The target is an Abi family protein from Brevibacterium aurantiacum.

Target sequence: MGLTQVGYVLGRTSPFAHLNSTTFQPNFVQPRLDSEMPIQHAVWLKRVAERRDSSDEAFVTHFRSRYDDQMPIWALTEILELGQLSRLYKGLNDESSLEIAQAFNVPTKRLMSSWLASLNYARNVAAHHARLFNRKLQNSPGRPKPDVIPVLNHLREFELKGGYGAYNILAVVAYLLTCIEGGETWTSSLVALLNSFPRSDILDLSSLGVTDDWSDLELWN

Starting binder: MSRPLRIKERIVALAREAERWAKESDLSEEDKPVIYLTASYILHLGEYSNIDESEEDYNELVENADDLYFALRMYGAPDELLNKLEEVLKEA

In silico complex, binder last:
Amino acid sequence: MGLTQVGYVLGRTSPFAHLNSTTFQPNFVQPRLDSEMPIQHAVWLKRVAERRDSSDEAFVTHFRSRYDDQMPIWALTEILELGQLSRLYKGLNDESSLEIAQAFNVPTKRLMSSWLASLNYARNVAAHHARLFNRKLQNSPGRPKPDVIPVLNHLREFELKGGYGAYNILAVVAYLLTCIEGGETWTSSLVALLNSFPRSDILDLSSLGVTDDWSDLELWN
Amino acid sequence: MSRPLRIKERIVALAREAERWAKESDLSEEDKPVIYLTASYILHLGEYSNIDESEEDYNELVENADDLYFALRMYGAPDELLNKLEEVLKEA
Repeated sequence: MGLTQVGYVLGRTSPFAHLNSTTFQPNFVQPRLDSEMPIQHAVWLKRVAERRDSSDEAFVTHFRSRYDDQMPIWALTEILELGQLSRLYKGLNDESSLEIAQAFNVPTKRLMSSWLASLNYARNVAAHHARLFNRKLQNSPGRPKPDVIPVLNHLREFELKGGYGAYNILAVVAYLLTCIEGGETWTSSLVALLNSFPRSDILDLSSLGVTDDWSDLELWN
Repeated sequence: MSRPLRIKERIVALAREAERWAKESDLSEEDKPVIYLTASYILHLGEYSNIDESEEDYNELVENADDLYFALRMYGAPDELLNKLEEVLKEA
């Protein structure tokens, strides 16, 4: 559901912008000197086409038949994996990437890119059965400078107290969801779930990198 | 040692090299996480996936190595590191 909004923002200047080389940074659409490697844009398009062609969904079939096997970017984001989305974002030119970040109230393309990479990492690790609650991330999401996104100021305070954890990723997800309709339901459900979590020496919320009063923070209300 | 495991060992070593490069680089603290997170997942795959027995796991490792190559290229990593990644990606 949140990917629908990202696809809309990406496509509102041109629905097929992902096909246009001027949408992207030179390194994404030009060969490296003396390299035999395929151009990165072509690699991404091939993977997106494979994802599109393997889909059984009726709306995918509809767009392919009507638009000569092409899909608008806002339709493609409904079927993209997070890794494909993260690579797309890194490849965008400065204007497009900043516009997308600003639509989500994220002040820089670099912070948004870091957050997409963090979301992709967390999703990938979860898919490979790693224990999210007991895993400290070796590298955290980029954190905003103080007062740039005030509801996230506490991320730097939690780091100073010696902890990273899955909490930082959950906080970034919660913030991004404030930009979409219905996102507050997810944050309320998550707060309820974490508050129902049994406390013990083994199953403590501090393993996520949080303090006991975390749910009082503005982000979650 | 099987070819997939040999490729894995090379990719994992290059992921560690990429982390070291980014740590020692002049990149802003906002840019470094993209390299670190991509490399960290490659290290996770090297440790926890069935590269030798699963074509899907092998293909995922190679795809993530390609992501790392792209990120390193975007951030101006040295040609030596980029060339090593190209060599292993062409063999994969």

All structures here, and the direction of every binding change, are computed predictions that no measurement has confirmed.

## Mutant 1: Three aspartates

What does D31E+D57L+D79E do to the starting binder?

Result: The predicted effect is negative. Binder D31 and D79 originally form salt bridges with target R110 and R32, respectively, while D57 only grazes target H128. Longer glutamates may fit those bridges poorly, but the mutant has no reliable bound structure, and no single mutation can be blamed.

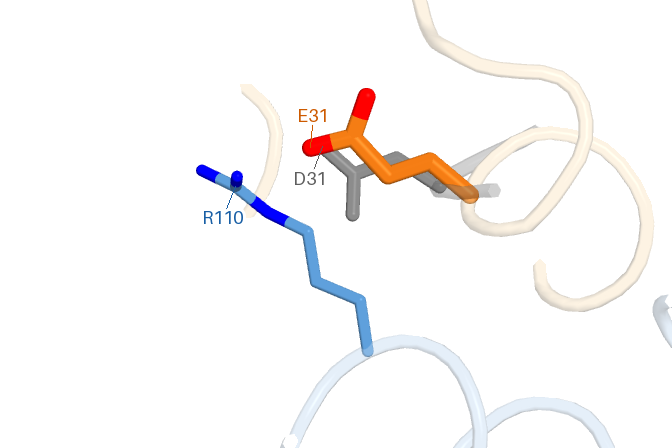
D31E beside target R110, with the old side chain gray, the new one orange and the target blue. Dashes in these pictures mark polar contacts in a single prediction; a bond that most other predictions lack is treated as absent in the text.

## Mutant 2: Leucine at 67

How does D67L, on the binder's third helix, fare?

Result: It is predicted to bind far more weakly than the start, which remains the running best. Leucine cannot replace the aspartate's salt bridge to target R87. That loss is a plausible cause, though the mutant cannot be placed on the target with confidence.

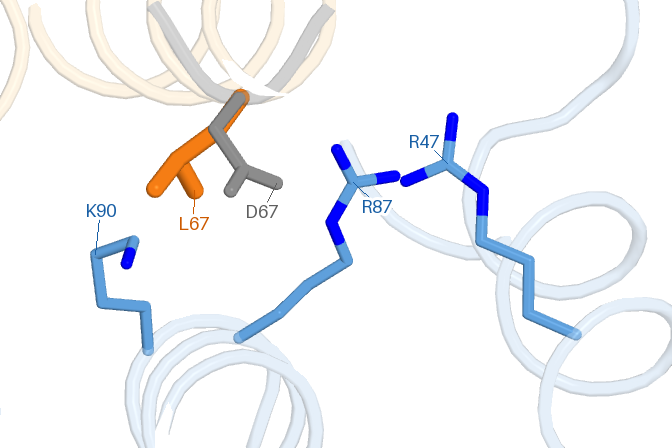
D67L laid onto the earlier design's pose, with target R47, R87 and K90.

## Mutant 3: Glutamate at 75

What happens when Y75E adds an acid to the same helix?

Result: The mutant outperforms the start in silico and becomes the running best. The tyrosine has no lasting contact with the target, whereas glutamate forms a salt bridge with target K90. Binder M74 also settles against that lysine. The new charge pair probably explains the gain.

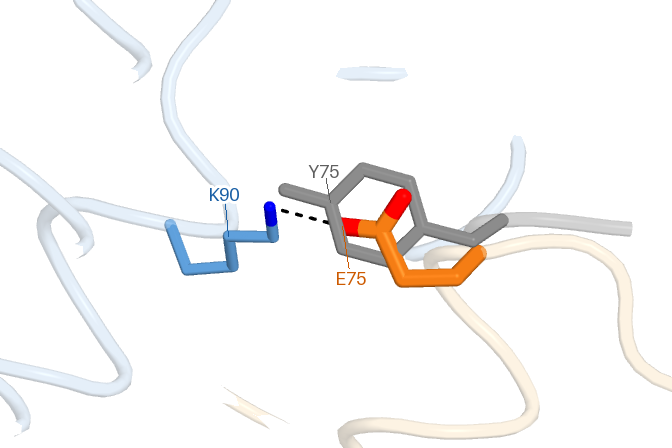
Y75E beside target K90.

## Mutant 4: Alanine at 40

Does S40A, on the second helix, make a difference?

Result: The predicted effect is neutral, and serine stays. Both side chains rest against target Y121, a contact that apparently needs no hydroxyl.

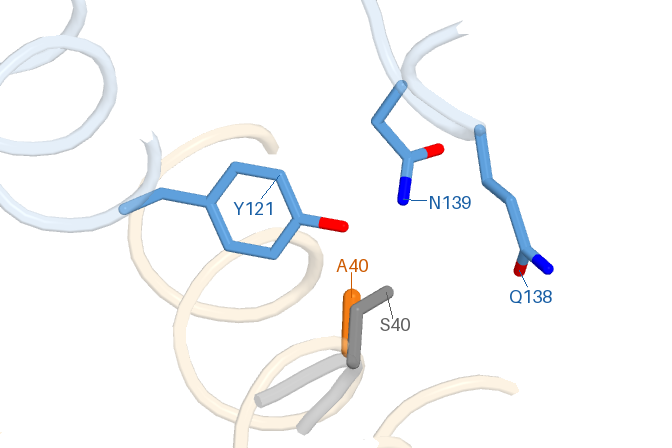
S40A with target Y121, Q138 and N139.

## Mutant 5: Glutamine at 73

What comes of removing a positive charge with R73Q?

Result: The mutant is predicted to bind more tightly, and the mutation is kept. Arginine hydrogen-bonds to the backbone of target Q30 and lies against target R32; glutamine instead bonds to target Q40. Binder Y69 also gains a hydrogen bond to that R32. Relieving repulsion between the two arginines may contribute.

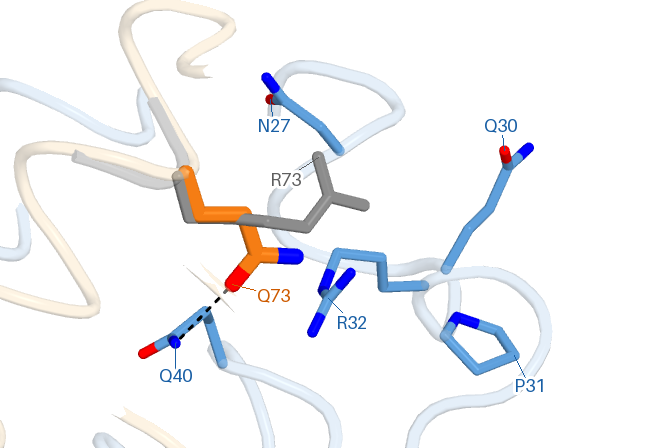
R73Q with target N27, Q30, R32 and Q40.

## Mutant 6: Position 40 again

How does S40A behave with R73Q in place?

Result: Predicted binding is about the same, so the running best stands. Binder S40 now has a hydrogen bond to target N139, which alanine gives up while still touching target Y121. A new bond from binder Y41 to the backbone of target N124 may compensate.

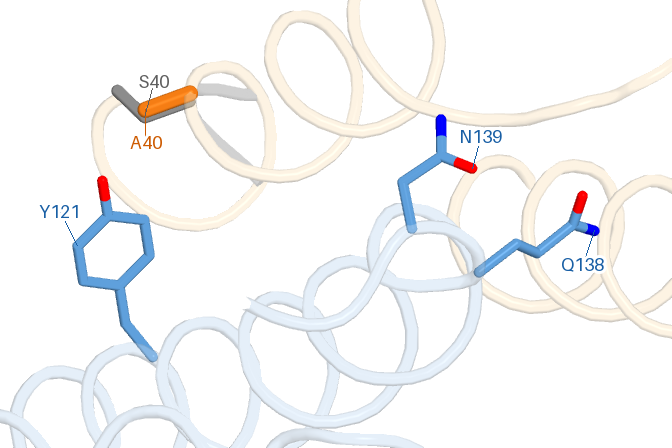
S40A beside target Y121, Q138 and N139.

## Mutant 7: Asparagine at 37

What if L37N puts a polar side chain in a hydrophobic residue's place?

Result: It roughly ties the running best in silico and is not kept. Leucine touches target A117, S118, Y121 and N139. Asparagine retains the Y121 contact and hydrogen-bonds to S118, seemingly an even trade of packing for polar bonding.

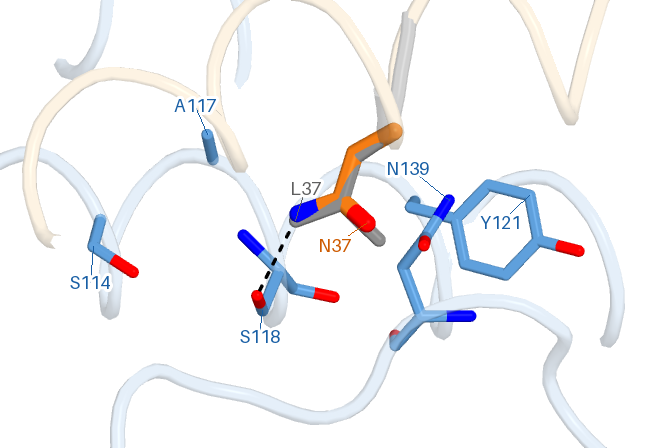
L37N with target A117, S118, Y121 and N139.

## Mutant 8: Positions 67, 82 and 86

How does the binder respond to D67Q+L82A+E86D?

Result: The predicted effect is strongly negative. In the running best, binder D67 pairs with target R47 and R87, and binder L82 leans on target R32. Binder E86 bridges to that R32 and hydrogen-bonds to target S35 and the E36 backbone.

No dependable structure emerges for the mutant. Losing the charge at 67 would fit the D67L outcome, but the shorter side chains at 82 and 86 could also be responsible.

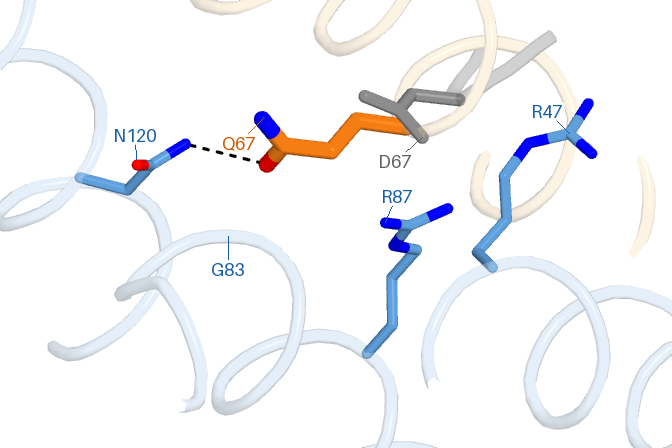
D67Q with target R47 and R87.

## Mutant 9: Positions 37, 66 and 71

What does L37N+D66L+A71D do?

Result: It is predicted to bind more tightly, and all three mutations carry forward. Binder N37 again hydrogen-bonds to target S118. Position 66 exchanges salt bridges with target R47 and R87 for hydrophobic contact with target V43. Position 71, previously without a steady partner, now bridges to target R87 and K90.

Since L37N alone is neutral, the gain probably involves the changes at 66 or 71, though their shares cannot be separated.

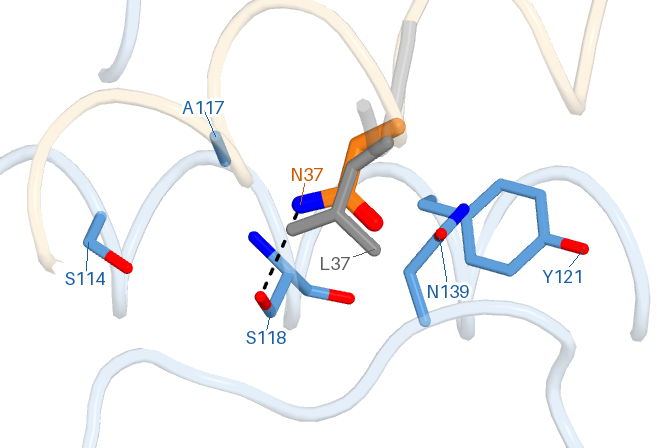
L37N among target S114, A117, S118, Y121 and N139.

## Mutant 10: Positions 31, 66 and 82

Where does D31I+L66Y+L82Q land?

Result: It comes out about level in silico and is set aside. Isoleucine still touches target R110 but loses the salt bridge. Tyrosine contacts target M37 and P38 instead of V43, and glutamine adds a hydrogen bond to the existing contact with target R32. Gains and losses may cancel.

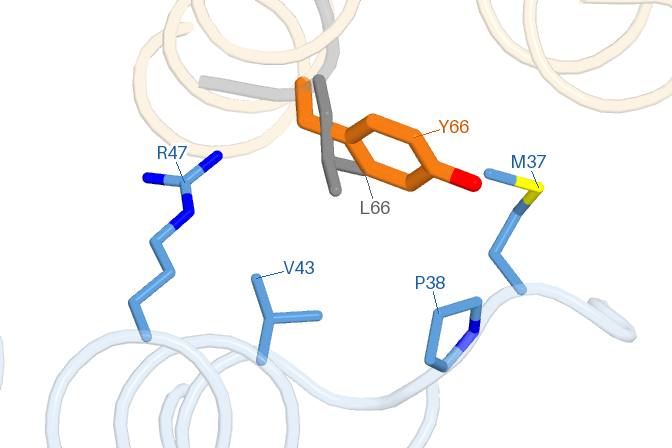
L66Y with target M37, P38, V43 and R47.

## Mutant 11: Position 40 beside asparagine

Does S40A matter now that binder N37 sits one helical turn away?

Result: The predicted effect is again neutral, and serine remains. Alanine preserves the contact with target Y121 and drops the hydrogen bond to target N139, suggesting that this bond is worth little.

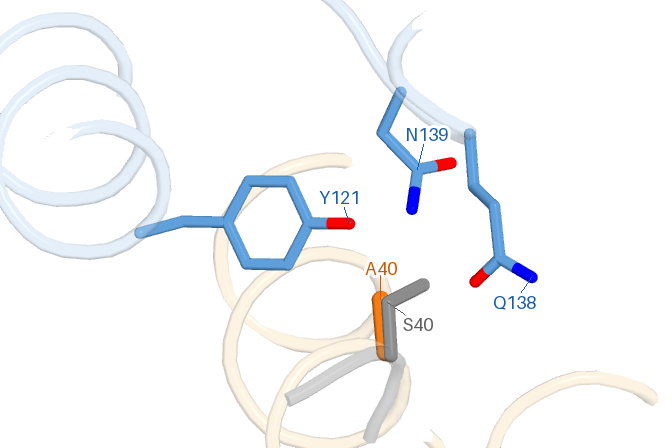
S40A near target Y121, Q138 and N139.

## Mutant 12: Positions 63, 69 and 89

What follows from E63Y+Y69H+L89M?

Result: The mutant underperforms the running best by a wide margin in silico. Tyrosine at 63 lies against target R47 without the glutamate's salt bridge. Histidine at 69 keeps contact with target M37 but lacks the hydrogen bonds to target R32 and S35. Position 89 touches target M37 either way. The lost polar contacts are likely culprits, although none is tested alone here.

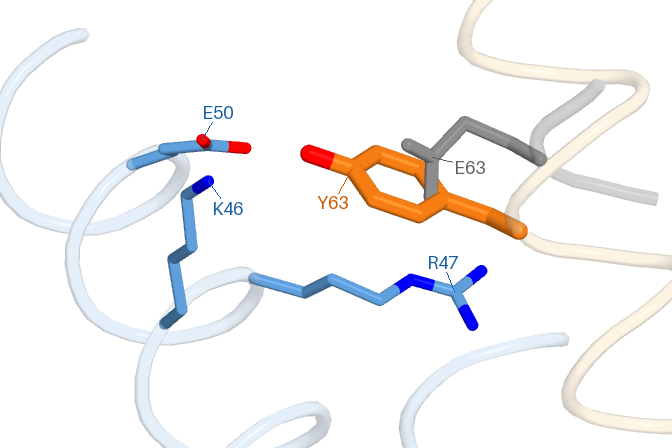
E63Y with target K46, R47 and E50.

## Mutant 13: Threonine at 70

How does F70T, swapping a ring for a small polar group, turn out?

Result: It is predicted to bind more weakly. Phenylalanine sits against target Q40 and V43; threonine hydrogen-bonds to Q40 but no longer reaches V43. The binder also shifts, and its N37 and S40 lose contact with target Y121. The ring may help hold the whole binder in position.

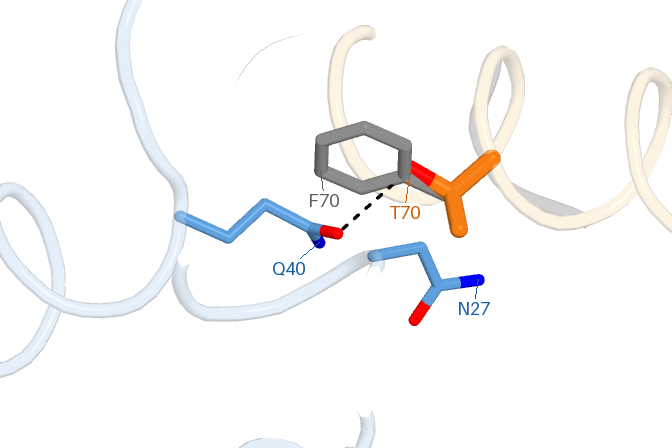
F70T with target N27 and Q40, the old binder laid onto the new pose.

## Mutant 14: Valine at 69

What is the effect of Y69V?

Result: The predicted effect is negative, so tyrosine stays. It hydrogen-bonds to target R32 and S35 and rests on target M37, while valine merely brushes target Q40. Reach and a hydroxyl both seem useful here, consistent with the bonds that histidine also fails to make.

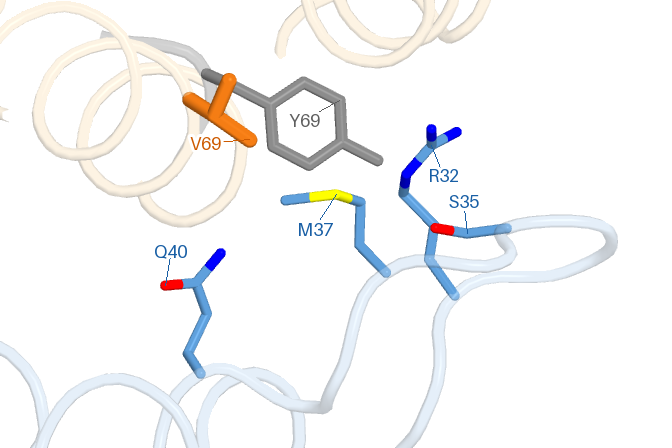
Y69V with target R32, S35, M37 and Q40.

## Mutant 15: Aspartate at 33

What does P33D change, early in the second helix?

Result: The predicted effect is positive, making this the running best. Proline only skims target S114, S140 and G142, whereas aspartate sits against S114 and hydrogen-bonds to it. Binder E30 also gains contact with target R110, L111 and S114, so this end of the helix appears better seated.

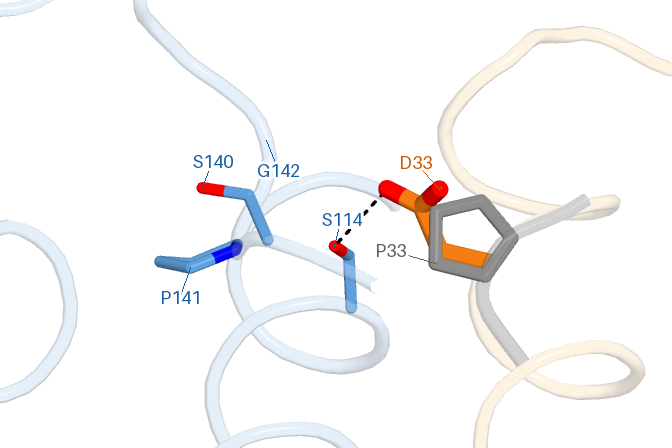
P33D with target S114, S140, P141 and G142.

## Mutant 16: Tyrosine at 34

How does the extra bulk of V34Y play out?

Result: Predicted binding hardly moves, and valine is retained. Tyrosine keeps the contacts with target K90 and S113, reaches target A117 and hydrogen-bonds to target S86. However, binder D33 and N37 lose packing against target S114 and S118, respectively, which may offset those additions.

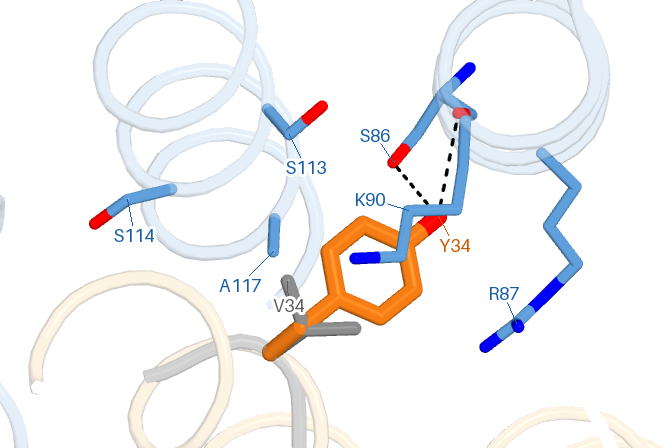
V34Y with target S86, K90, S113 and A117.

## Mutant 17: Positions 30, 49 and 74

What happens with E30D+S49H+M74K?

Result: It underperforms the running best in silico. Aspartate at 30 keeps target R110 and bridges to target K145, but leaves L111 and S114. Histidine at loop position 49 loses serine's faint contact with target H128, and lysine at 74 loses methionine's packing against target N27 and Q40. The binder shifts, breaking its D33 bond to target S114. Together these losses may outweigh the new bridge.

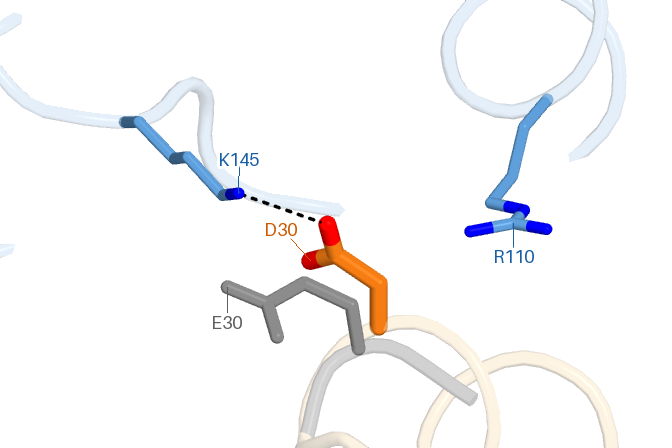
E30D with target R110 and K145, the old binder laid onto the new pose.

## Mutant 18: Proline at 60

What does E60P do to binding?

Result: The predicted effect is neutral, and the mutation is not kept. Glutamate by now only grazes target H128, so there is probably little to lose. Proline makes no stable contact, while binder D57 picks up a hydrogen bond to that histidine.

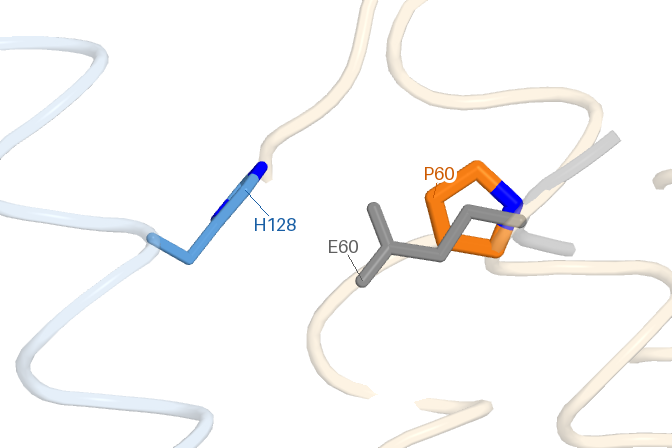
E60P near target H128.

## What this target wants

The best design overall is mutant 15, carrying P33D+L37N+D66L+A71D+R73Q+Y75E. It is predicted to bind far more tightly than the start.

Final binder: MSRPLRIKERIVALAREAERWAKESDLSEEDKDVIYNTASYILHLGEYSNIDESEEDYNELVENALDLYFDLQMEGAPDELLNKLEEVLKEA

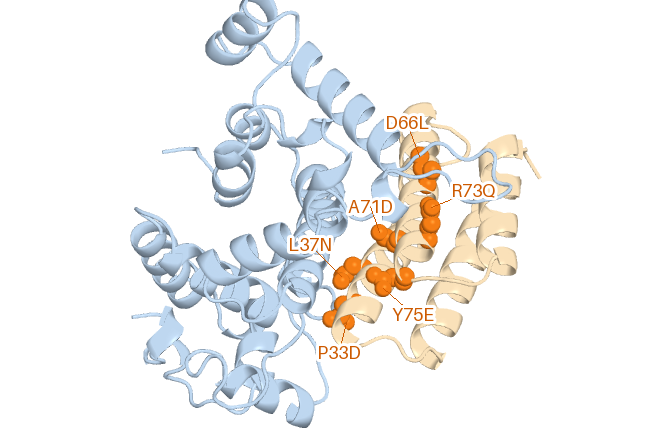
The final complex, with the target pale blue, the binder pale orange and side chains that differ from the start as orange spheres.

The predictions favor acids facing the target's basic residues. On the binder's third helix, E63, D67 and D71 engage target R47 and R87 between them, and E75 pairs with target K90. On the fourth, D79 and E86 pair with target R32. Near that arginine, neutral glutamine is preferred to arginine at binder position 73.

They also favor aromatics at binder positions 69 and 70: tyrosine for its hydrogen bonds, phenylalanine for its packing. On the second helix, aspartate at 33 suits target S114, while binder Y41, H44 and L45, never varied, cover the target helix from Y121 to H128. Binder positions 34, 37, 40 and 60 tolerate the substitutions tried.

The predictions argue against making position 67 hydrophobic or replacing the rings at 69 and 70 with small side chains. Changes at 63, 74, 79 and 86 deserve caution too, though they are tested only in combinations. An extra hydrogen bond does not reliably improve predicted binding when packing is lost with it.